# Tuning a nanobody against RimM

The target was the PRC barrel domain of ribosome maturation factor RimM from Xanthomonas campestris pv. campestris.

Target sequence: PDEYYWVDLEGLQVETVEGVKLGTVSHLFSTGSNDVVVVRGDRERMIPFVLPEYVKSVDFEANLIVVDWDPDF

Starting nanobody, numbered sequentially rather than by an antibody scheme: QWQLVESGGGLVQAGGSLRLSCTASGFTSSDPMWGWYRQTAGNEREWVAFILSDGYTYYADSVKGRFTISRDNAKNTVYLQMNSLKPEDTAVYYCAAKESPGGSKAHWGQGTPVTVSS

Computed backbone of the complex, before any changes:
Amino acid sequence: PDEYYWVDLEGLQVETVEGVKLGTVSHLFSTGSNDVVVVRGDRERMIPFVLPEYVKSVDFEANLIVVDWDPDF
Amino acid sequence: QWQLVESGGGLVQAGGSLRLSCTASGFTSSDPMWGWYRQTAGNEREWVAFILSDGYTYYADSVKGRFTISRDNAKNTVYLQMNSLKPEDTAVYYCAAKESPGGSKAHWGQGTPVTVSS
């Protein structure tokens, strides 16, 4: 139920739970069993694609991913 | 309040090894996510590795196979074992930690310089 195709995630907006815009999904990569979302904004950020701990929601209607992330991390 | 202190940096010849340590004090009961970053002058910090609260690890492609992140929860310490060092690994290395979950701010160390000479 939480399975996502990588191509569907590319280009989605990414914001923190506090509403800070981090940019858009550039691509994902995997190290076997886990994925990392690469978010391109003022700089690249590497966010573990782990629900619900770090990725809180993926909303294709709103074109938005919400993450529990500090913009400085 | 969290305070993170890195140690273990220094000068090393290419092909050599170093082990960095980062110890947190003022830490609460939650298990953090730890990260290592590095930075050269005039550039943005570059991500090196994560270790999540459940112990799972992630690495940048440039260090994969050469660096290992690990932790000792009893000592509130994260490590970075750096093997097969290259001159391009020269940087100031920073540890960082974020409480998970809950949107807590990240906390950063002061950095430990690593120089890899050829």

Every structure and binding outcome here was computed, not measured.

## Step 1: D54S, Y56M and P101Y

The binder's Asp54 had no steady partner, Tyr56 grazed target Ser33 and Asn34, and Pro101 brushed target Lys56 and Asp68. With all three replaced, predicted affinity was higher, and this became the working design.

Met56 settled against target Asn34, although binder Tyr58 lost its hydrogen bond to that residue. Ser54 and Tyr101 made little or no contact. The flexible methionine may have helped, but its effect was not isolated.

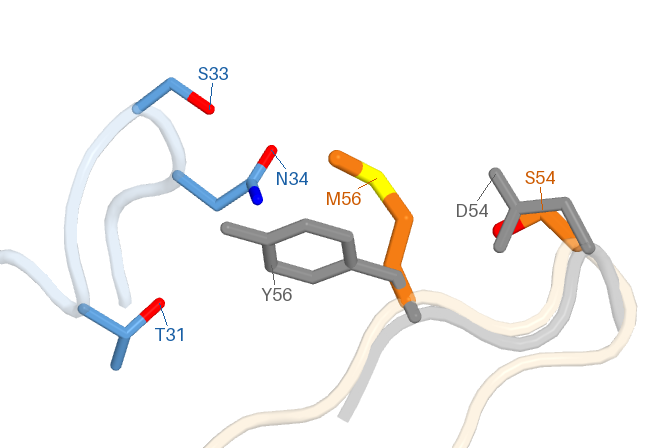
Y56M and D54S near target Thr31, Ser33 and Asn34, with old side chains gray, new ones orange and target residues blue. Here and below, any dashes link polar atoms that lie close in one sampled model; a bond that most other predictions lack is treated as absent in the text.

## Step 2: A96V

Binder Ala96, at the base of the CDR3 loop, rested against target Phe73. Computed binding went down with valine, which was dropped.

Val96 still met Phe73, and binder Tyr37 gained contact with it too, so the contacts do not explain the decline. Perhaps a branched side chain crowded the ring.

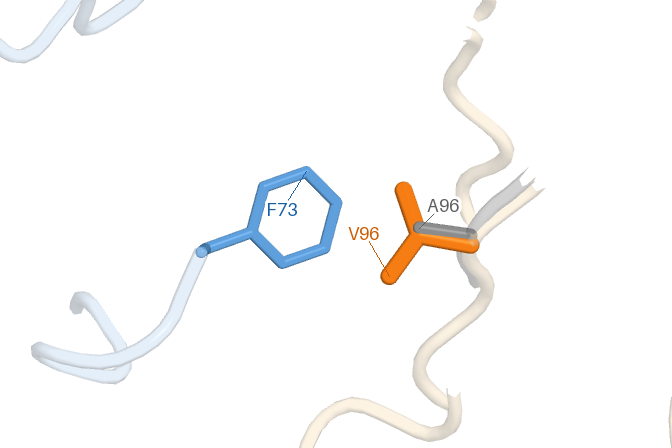
A96V beside target Phe73.

## Step 3: G102P

The backbone of binder Gly102, in CDR3, hydrogen-bonded to target Asp68. Proline left predicted affinity about the same, and the working design stood.

Pro102 only skimmed Asp68, and binder Ala106 stopped leaning on target Asp70. Either these contacts mattered little, or a stiffer loop offset their loss.

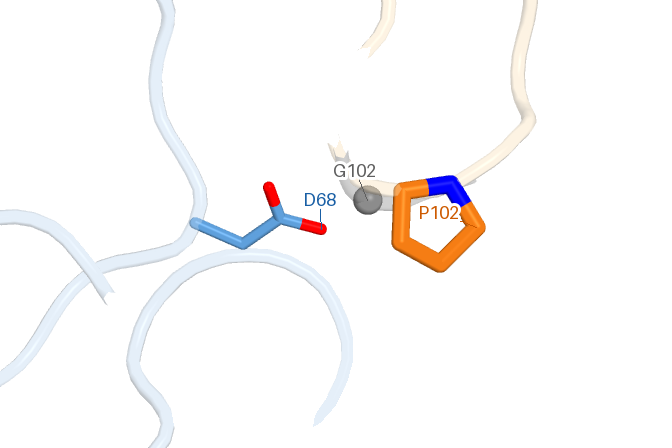
G102P beside target Asp68.

## Step 4: M33I, Y101T and G102P

Binder Met33, in CDR1, nestled among target Pro48, Tyr54, Trp69 and Phe73. Tyr101 grazed target Asp68, to which Gly102 hydrogen-bonded. The variant was predicted to bind far worse and was discarded.

No reliable placement on the target emerged. Since G102P alone had been tolerated, one suspect is isoleucine, which is shorter and more branched than methionine and may fit that hydrophobic cluster poorly. Y101T could also have contributed.

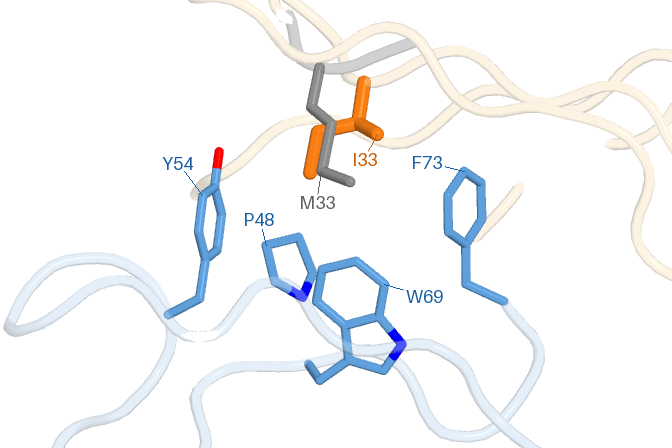
M33I among target Pro48, Tyr54, Trp69 and Phe73.

## Step 5: A106F

In CDR3, binder Ala106 lay against target Asp70 and Phe73, with a backbone hydrogen bond to Asp70. The phenylalanine version was expected to be a weaker binder, so alanine stayed.

Phe106 kept those contacts and reached target Trp69, while binder Lys98 gained a salt bridge to target Asp68. However, binder Met33, Phe50 and Lys98 all lost Phe73. The added ring probably displaced it from its other partners.

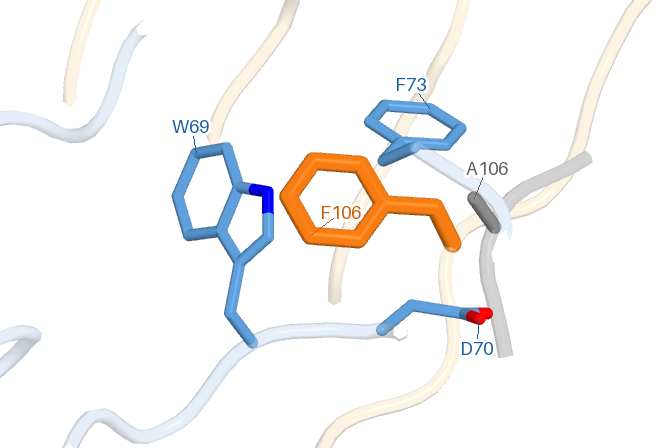
A106F with target Trp69, Asp70 and Phe73.

## Step 6: S53T

Binder Ser53, in CDR2, hydrogen-bonded to target Glu53. Computed binding was essentially unchanged with threonine, and serine was retained.

Thr53 made only glancing contact with target Glu53 and Tyr54, while binder Lys98 picked up target Trp69. The lost hydrogen bond was probably worth little, as is common where water competes.

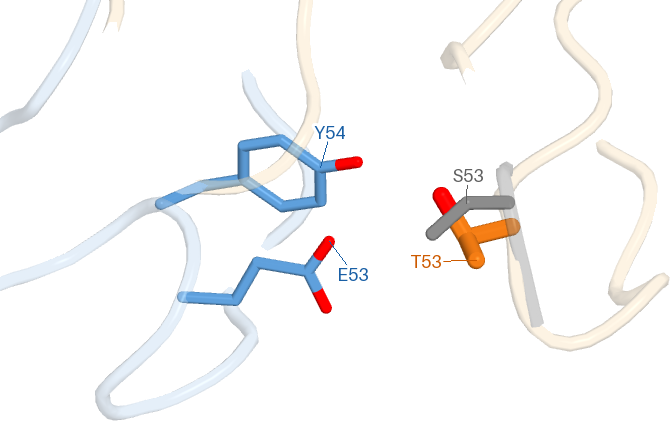
S53T near target Glu53 and Tyr54.

## Step 7: Y58Q

The ring of binder Tyr58, in CDR2, lay across target Thr31, Asn34, Val36 and Pro48. With glutamine, the nanobody was predicted to bind more tightly and became the working design.

Gln58 stayed against Thr31, Val36 and Pro48 while hydrogen-bonding to target Asn34 and the backbone of Asp35. Binder Ser53 also gained a backbone hydrogen bond to target Tyr54. A slimmer, flexible side chain apparently suited this boundary between polar loop and hydrophobic strands.

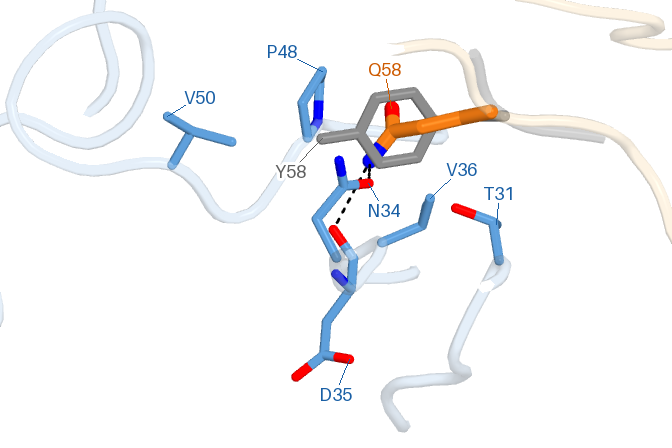
Y58Q with target Thr31, Asn34, Asp35, Val36, Pro48 and Val50.

## Step 8: S104K

Binder Ser104, in CDR3, sat at the fringe of target Asp68 and Asp70. Predicted affinity was lower with lysine, and the replacement was set aside.

Lys104 merely brushed Asp70 and formed no salt bridge. A positive charge near acidic residues was apparently not enough in this version of the loop.

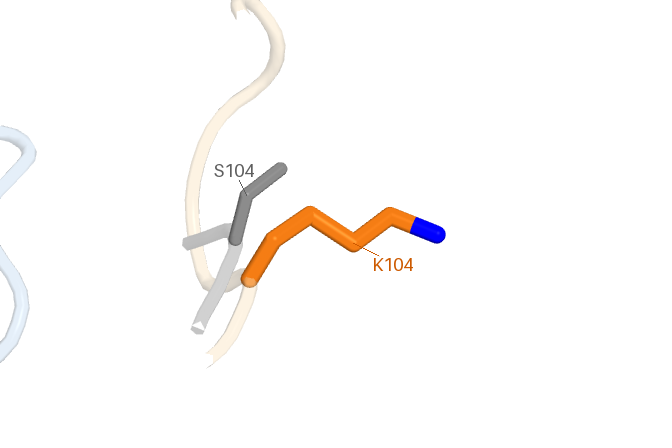
S104K, with no target residue close enough to be drawn.

## Step 9: T57S, Q58W, A96W and G103F

Binder Thr57 grazed target Thr31, and Gln58 held the contacts gained in step 7. Ala96 met target Phe73, while Gly103 made a backbone hydrogen bond to target Asp68. Computed binding went down sharply, and none of the four was kept.

The complex could not be modelled with confidence. Three new aromatic side chains plausibly overfilled the interface, particularly at position 96, where even valine had been unfavorable.

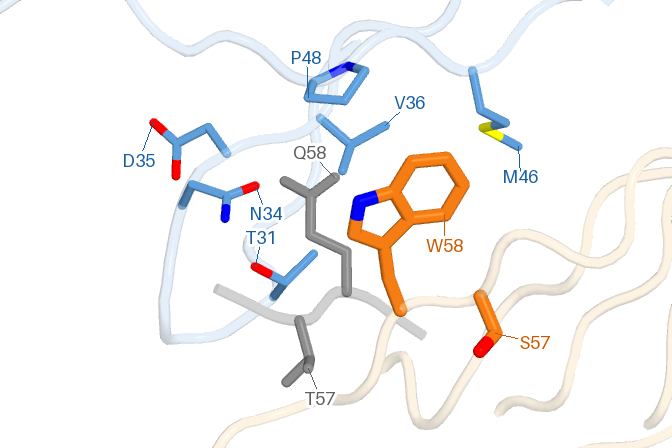
Q58W and T57S near target Thr31, Asn34, Asp35, Val36, Met46 and Pro48.

## Step 10: Y101R, S104K and K105R

These binder CDR3 residues touched the target only lightly: Tyr101 at Asp68, Lys105 at Asp70, and Ser104 at both. The combination was predicted to bind much more weakly and was rejected.

Arg105 gained a backbone hydrogen bond to Asp70, but Arg101 found no steady partner and Lys104 remained peripheral. Clustered, unpaired positive charges may have disturbed the loop, though the contacts do not explain so large a loss.

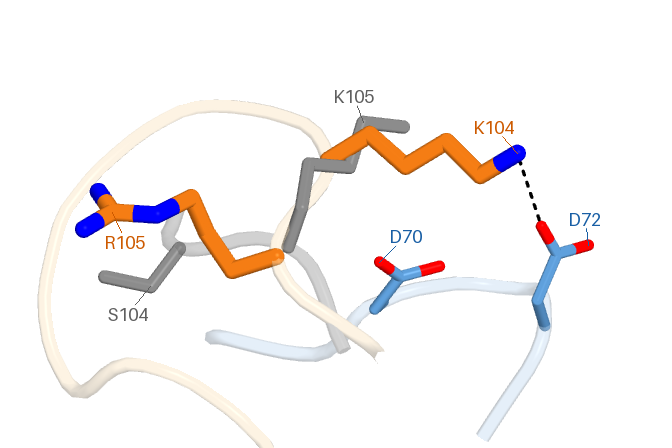
K105R and S104K near target Asp70 and Asp72.

## Step 11: L52F, Q58M and K98M

Binder Leu52, in CDR2, pressed against target Pro48 and Tyr54. Gln58 hydrogen-bonded to target Asn34 and Asp35, and Lys98, in CDR3, lay against target Phe73. Predicted affinity was far lower, so the working design stood.

The nanobody shifted. Phe52 moved to target Val36 and Met46, Met58 to Phe29 and Met46, and Met98 met Trp69 and Phe73. Despite some new contacts elsewhere, binder Trp47 lost target Phe29, and binder Phe50 lost target Pro48 and Trp69. The bulkier Phe52 may have forced the move.

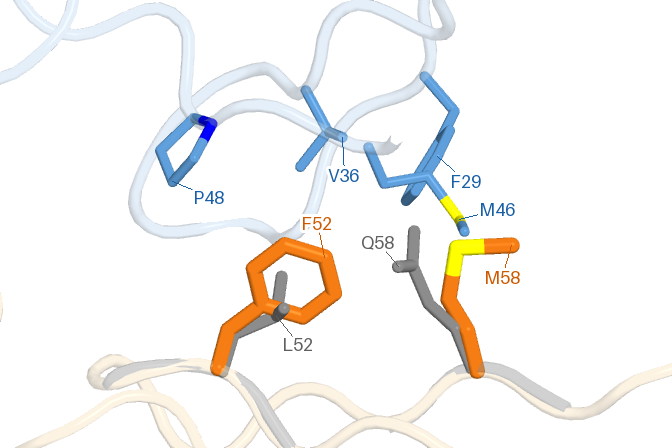
Q58M and L52F near target Phe29, Val36, Met46 and Pro48, with the old binder laid onto the new pose.

## Step 12: K98M, G102P and S104K

Binder Lys98 rested on target Phe73, Gly102 hydrogen-bonded to target Asp68, and Ser104 skimmed target Asp68 and Asp70. Together, the replacements were predicted to bind better, giving a new working design.

Met98 spanned target Tyr54, Trp69 and Phe73. Lys104 formed salt bridges with target Glu53 and Asp68, hydrogen-bonded to the Glu53 backbone, and lay along Tyr54 and Trp69. Binder Trp108 gained a hydrogen bond to the backbone of target Asp72, while binder Ser53 lost its hydrogen bonds.

S104K alone had been unfavorable, so context mattered. Pro102, without a steady contact itself, may have aimed the lysine, or removing the charge at 98 may have let it approach.

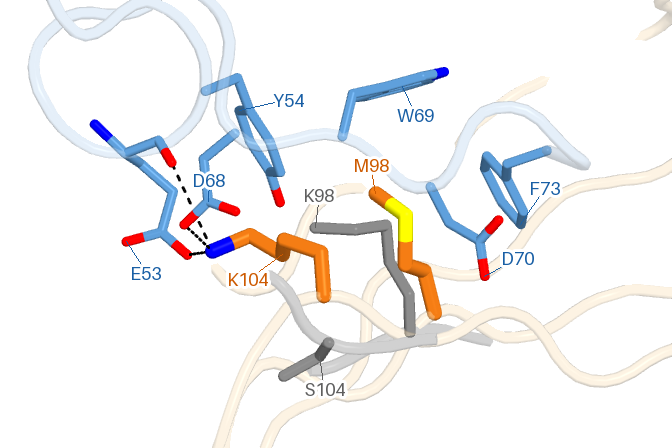
S104K and K98M with target Glu53, Tyr54, Asp68, Trp69, Asp70 and Phe73.

## Step 13: L52F, M56G, M98K and K104S

Binder Leu52 contacted target Pro48 and Tyr54, Met56 contacted target Asn34, and Met98 and Lys104 held the aromatic and acidic residues just described. This variant was expected to be a much weaker binder and was dropped.

The nanobody shifted again, with Phe52 against target Phe29, Thr31, Val36 and Met46. Binder Trp47 and Phe50 suffered the same losses as in step 11, position 104 lost its salt bridges, and binder Glu44 approached the like-charged target Asp42. Both shifted variants shared L52F, strengthening the suspicion against it.

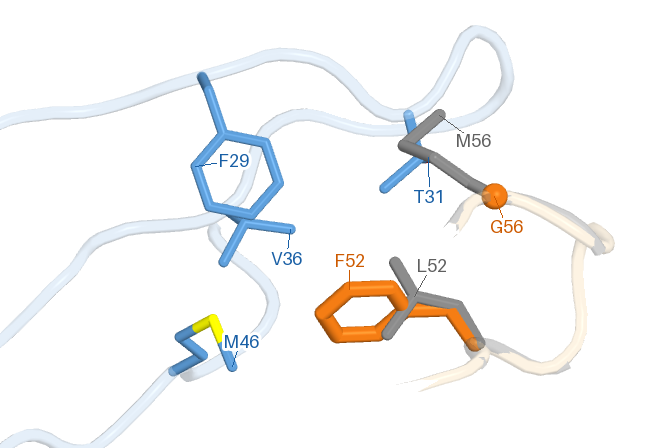
L52F and M56G near target Phe29, Thr31, Val36 and Met46, with the old binder laid onto the new pose.

## Step 14: M56Y, M98K and K104S

Three binder positions reverted to their starting residues. Met56 had touched target Asn34, Met98 the target's aromatic cluster, and Lys104 target Glu53 and Asp68. Computed binding went down steeply, and the reversions were discarded.

No dependable binding arrangement was found. Pro102 had been tolerated alongside Lys98 and Ser104 in step 3, so the loss may reflect bulky Tyr56 combined with the removal of both CDR3 anchors.

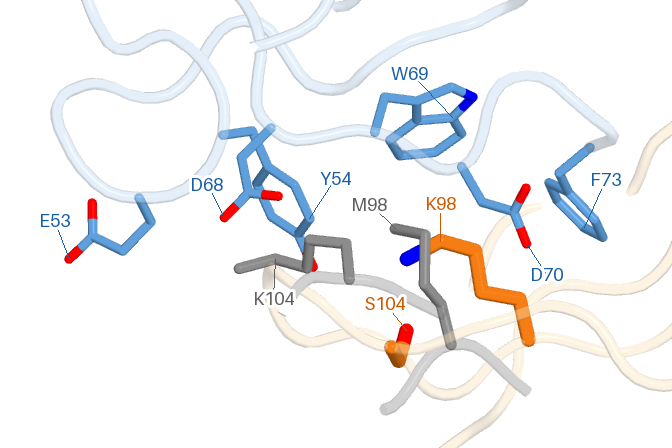
M98K and K104S with target Glu53, Tyr54, Asp68, Trp69, Asp70 and Phe73.

## Step 15: M56G, Q58M, S100A and K105R

Binder Met56 leaned on target Asn34, while Gln58 met target Val36 and Pro48 and hydrogen-bonded to the Asp35 backbone. Ser100 and Lys105 grazed target Glu53 and Asp70, respectively. Predicted affinity was higher, and all four replacements entered the working design.

Met58 lay against Asn34, Val36 and Pro48, while Gly56, Ala100 and Arg105 made little or no contact. The unchanged binder Thr57 gained backbone-to-backbone hydrogen bonds with target Ser33 and Asn34. Glycine may have let the main chains draw together, though no replacement can be credited alone.

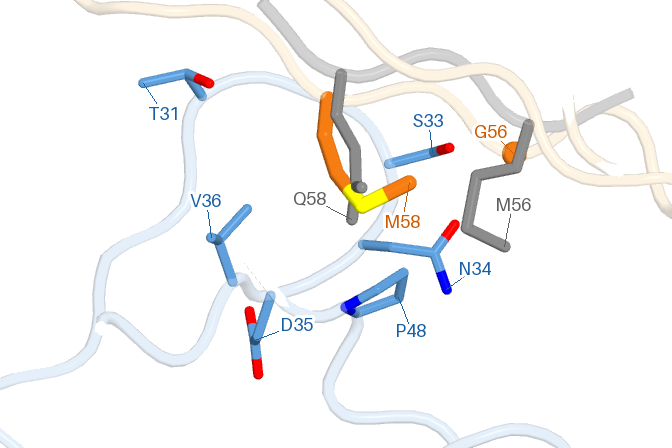
Q58M and M56G with target Thr31, Ser33, Asn34, Asp35, Val36 and Pro48.

## Step 16: F50T, Y59A and K104R

In CDR2, binder Phe50 sat among target Met46, Pro48, Trp69 and Phe73, and Tyr59 touched and hydrogen-bonded to target Thr31. Lys104 paired with target Asp68. The variant was predicted to bind far more weakly and was not kept.

Arg104 preserved the salt bridge, but Thr50 and Ala59 had no steady partners, and binder Trp47, Leu52 and Thr57 also lost contacts. Removing the two rings, especially the central Phe50, probably hollowed out the interface.

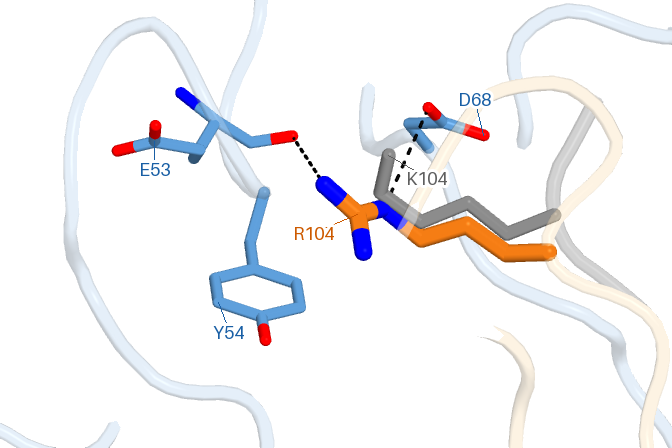
K104R beside target Glu53, Tyr54 and Asp68.

## The final design

The best design came from step 15 and was predicted to bind far better than the start, with a confidently modelled interface. It carried D54S, Y56G, Y58M, K98M, S100A, P101Y, G102P, S104K and K105R.

Final sequence: QWQLVESGGGLVQAGGSLRLSCTASGFTSSDPMWGWYRQTAGNEREWVAFILSSGGTMYADSVKGRFTISRDNAKNTVYLQMNSLKPEDTAVYYCAAMEAYPGKRAHWGQGTPVTVSS

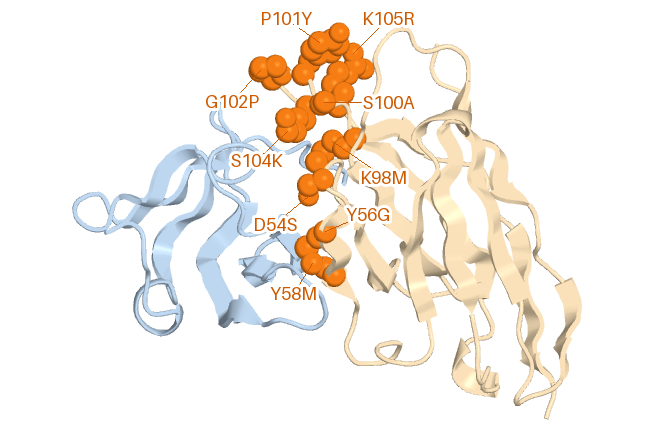
The final complex, with the target pale blue, the binder pale orange and side chains that differ from the start as orange spheres.

## What this target wants

The predictions favored a closely fitted hydrophobic core. Binder Met33, Phe50, Leu52 and Met98 covered the target patch of Pro48, Tyr54, Trp69 and Phe73, flanked by framework Trp47 and Trp108. Small alanines suited binder positions 96 and 106, beside target Phe73.

At the edges, they favored a flexible glutamine or methionine at binder position 58, and backbone pairing between Thr57 and target Ser33 and Asn34, seen alongside Gly56. Binder Lys104 reached target Asp68 when accompanied by Met98 and Pro102.

They argued against extra bulk at binder positions 96, 106 and probably 52, against stripping rings from Phe50 and Tyr59 together, and against adding positive charge to CDR3 where it cannot reach a partner.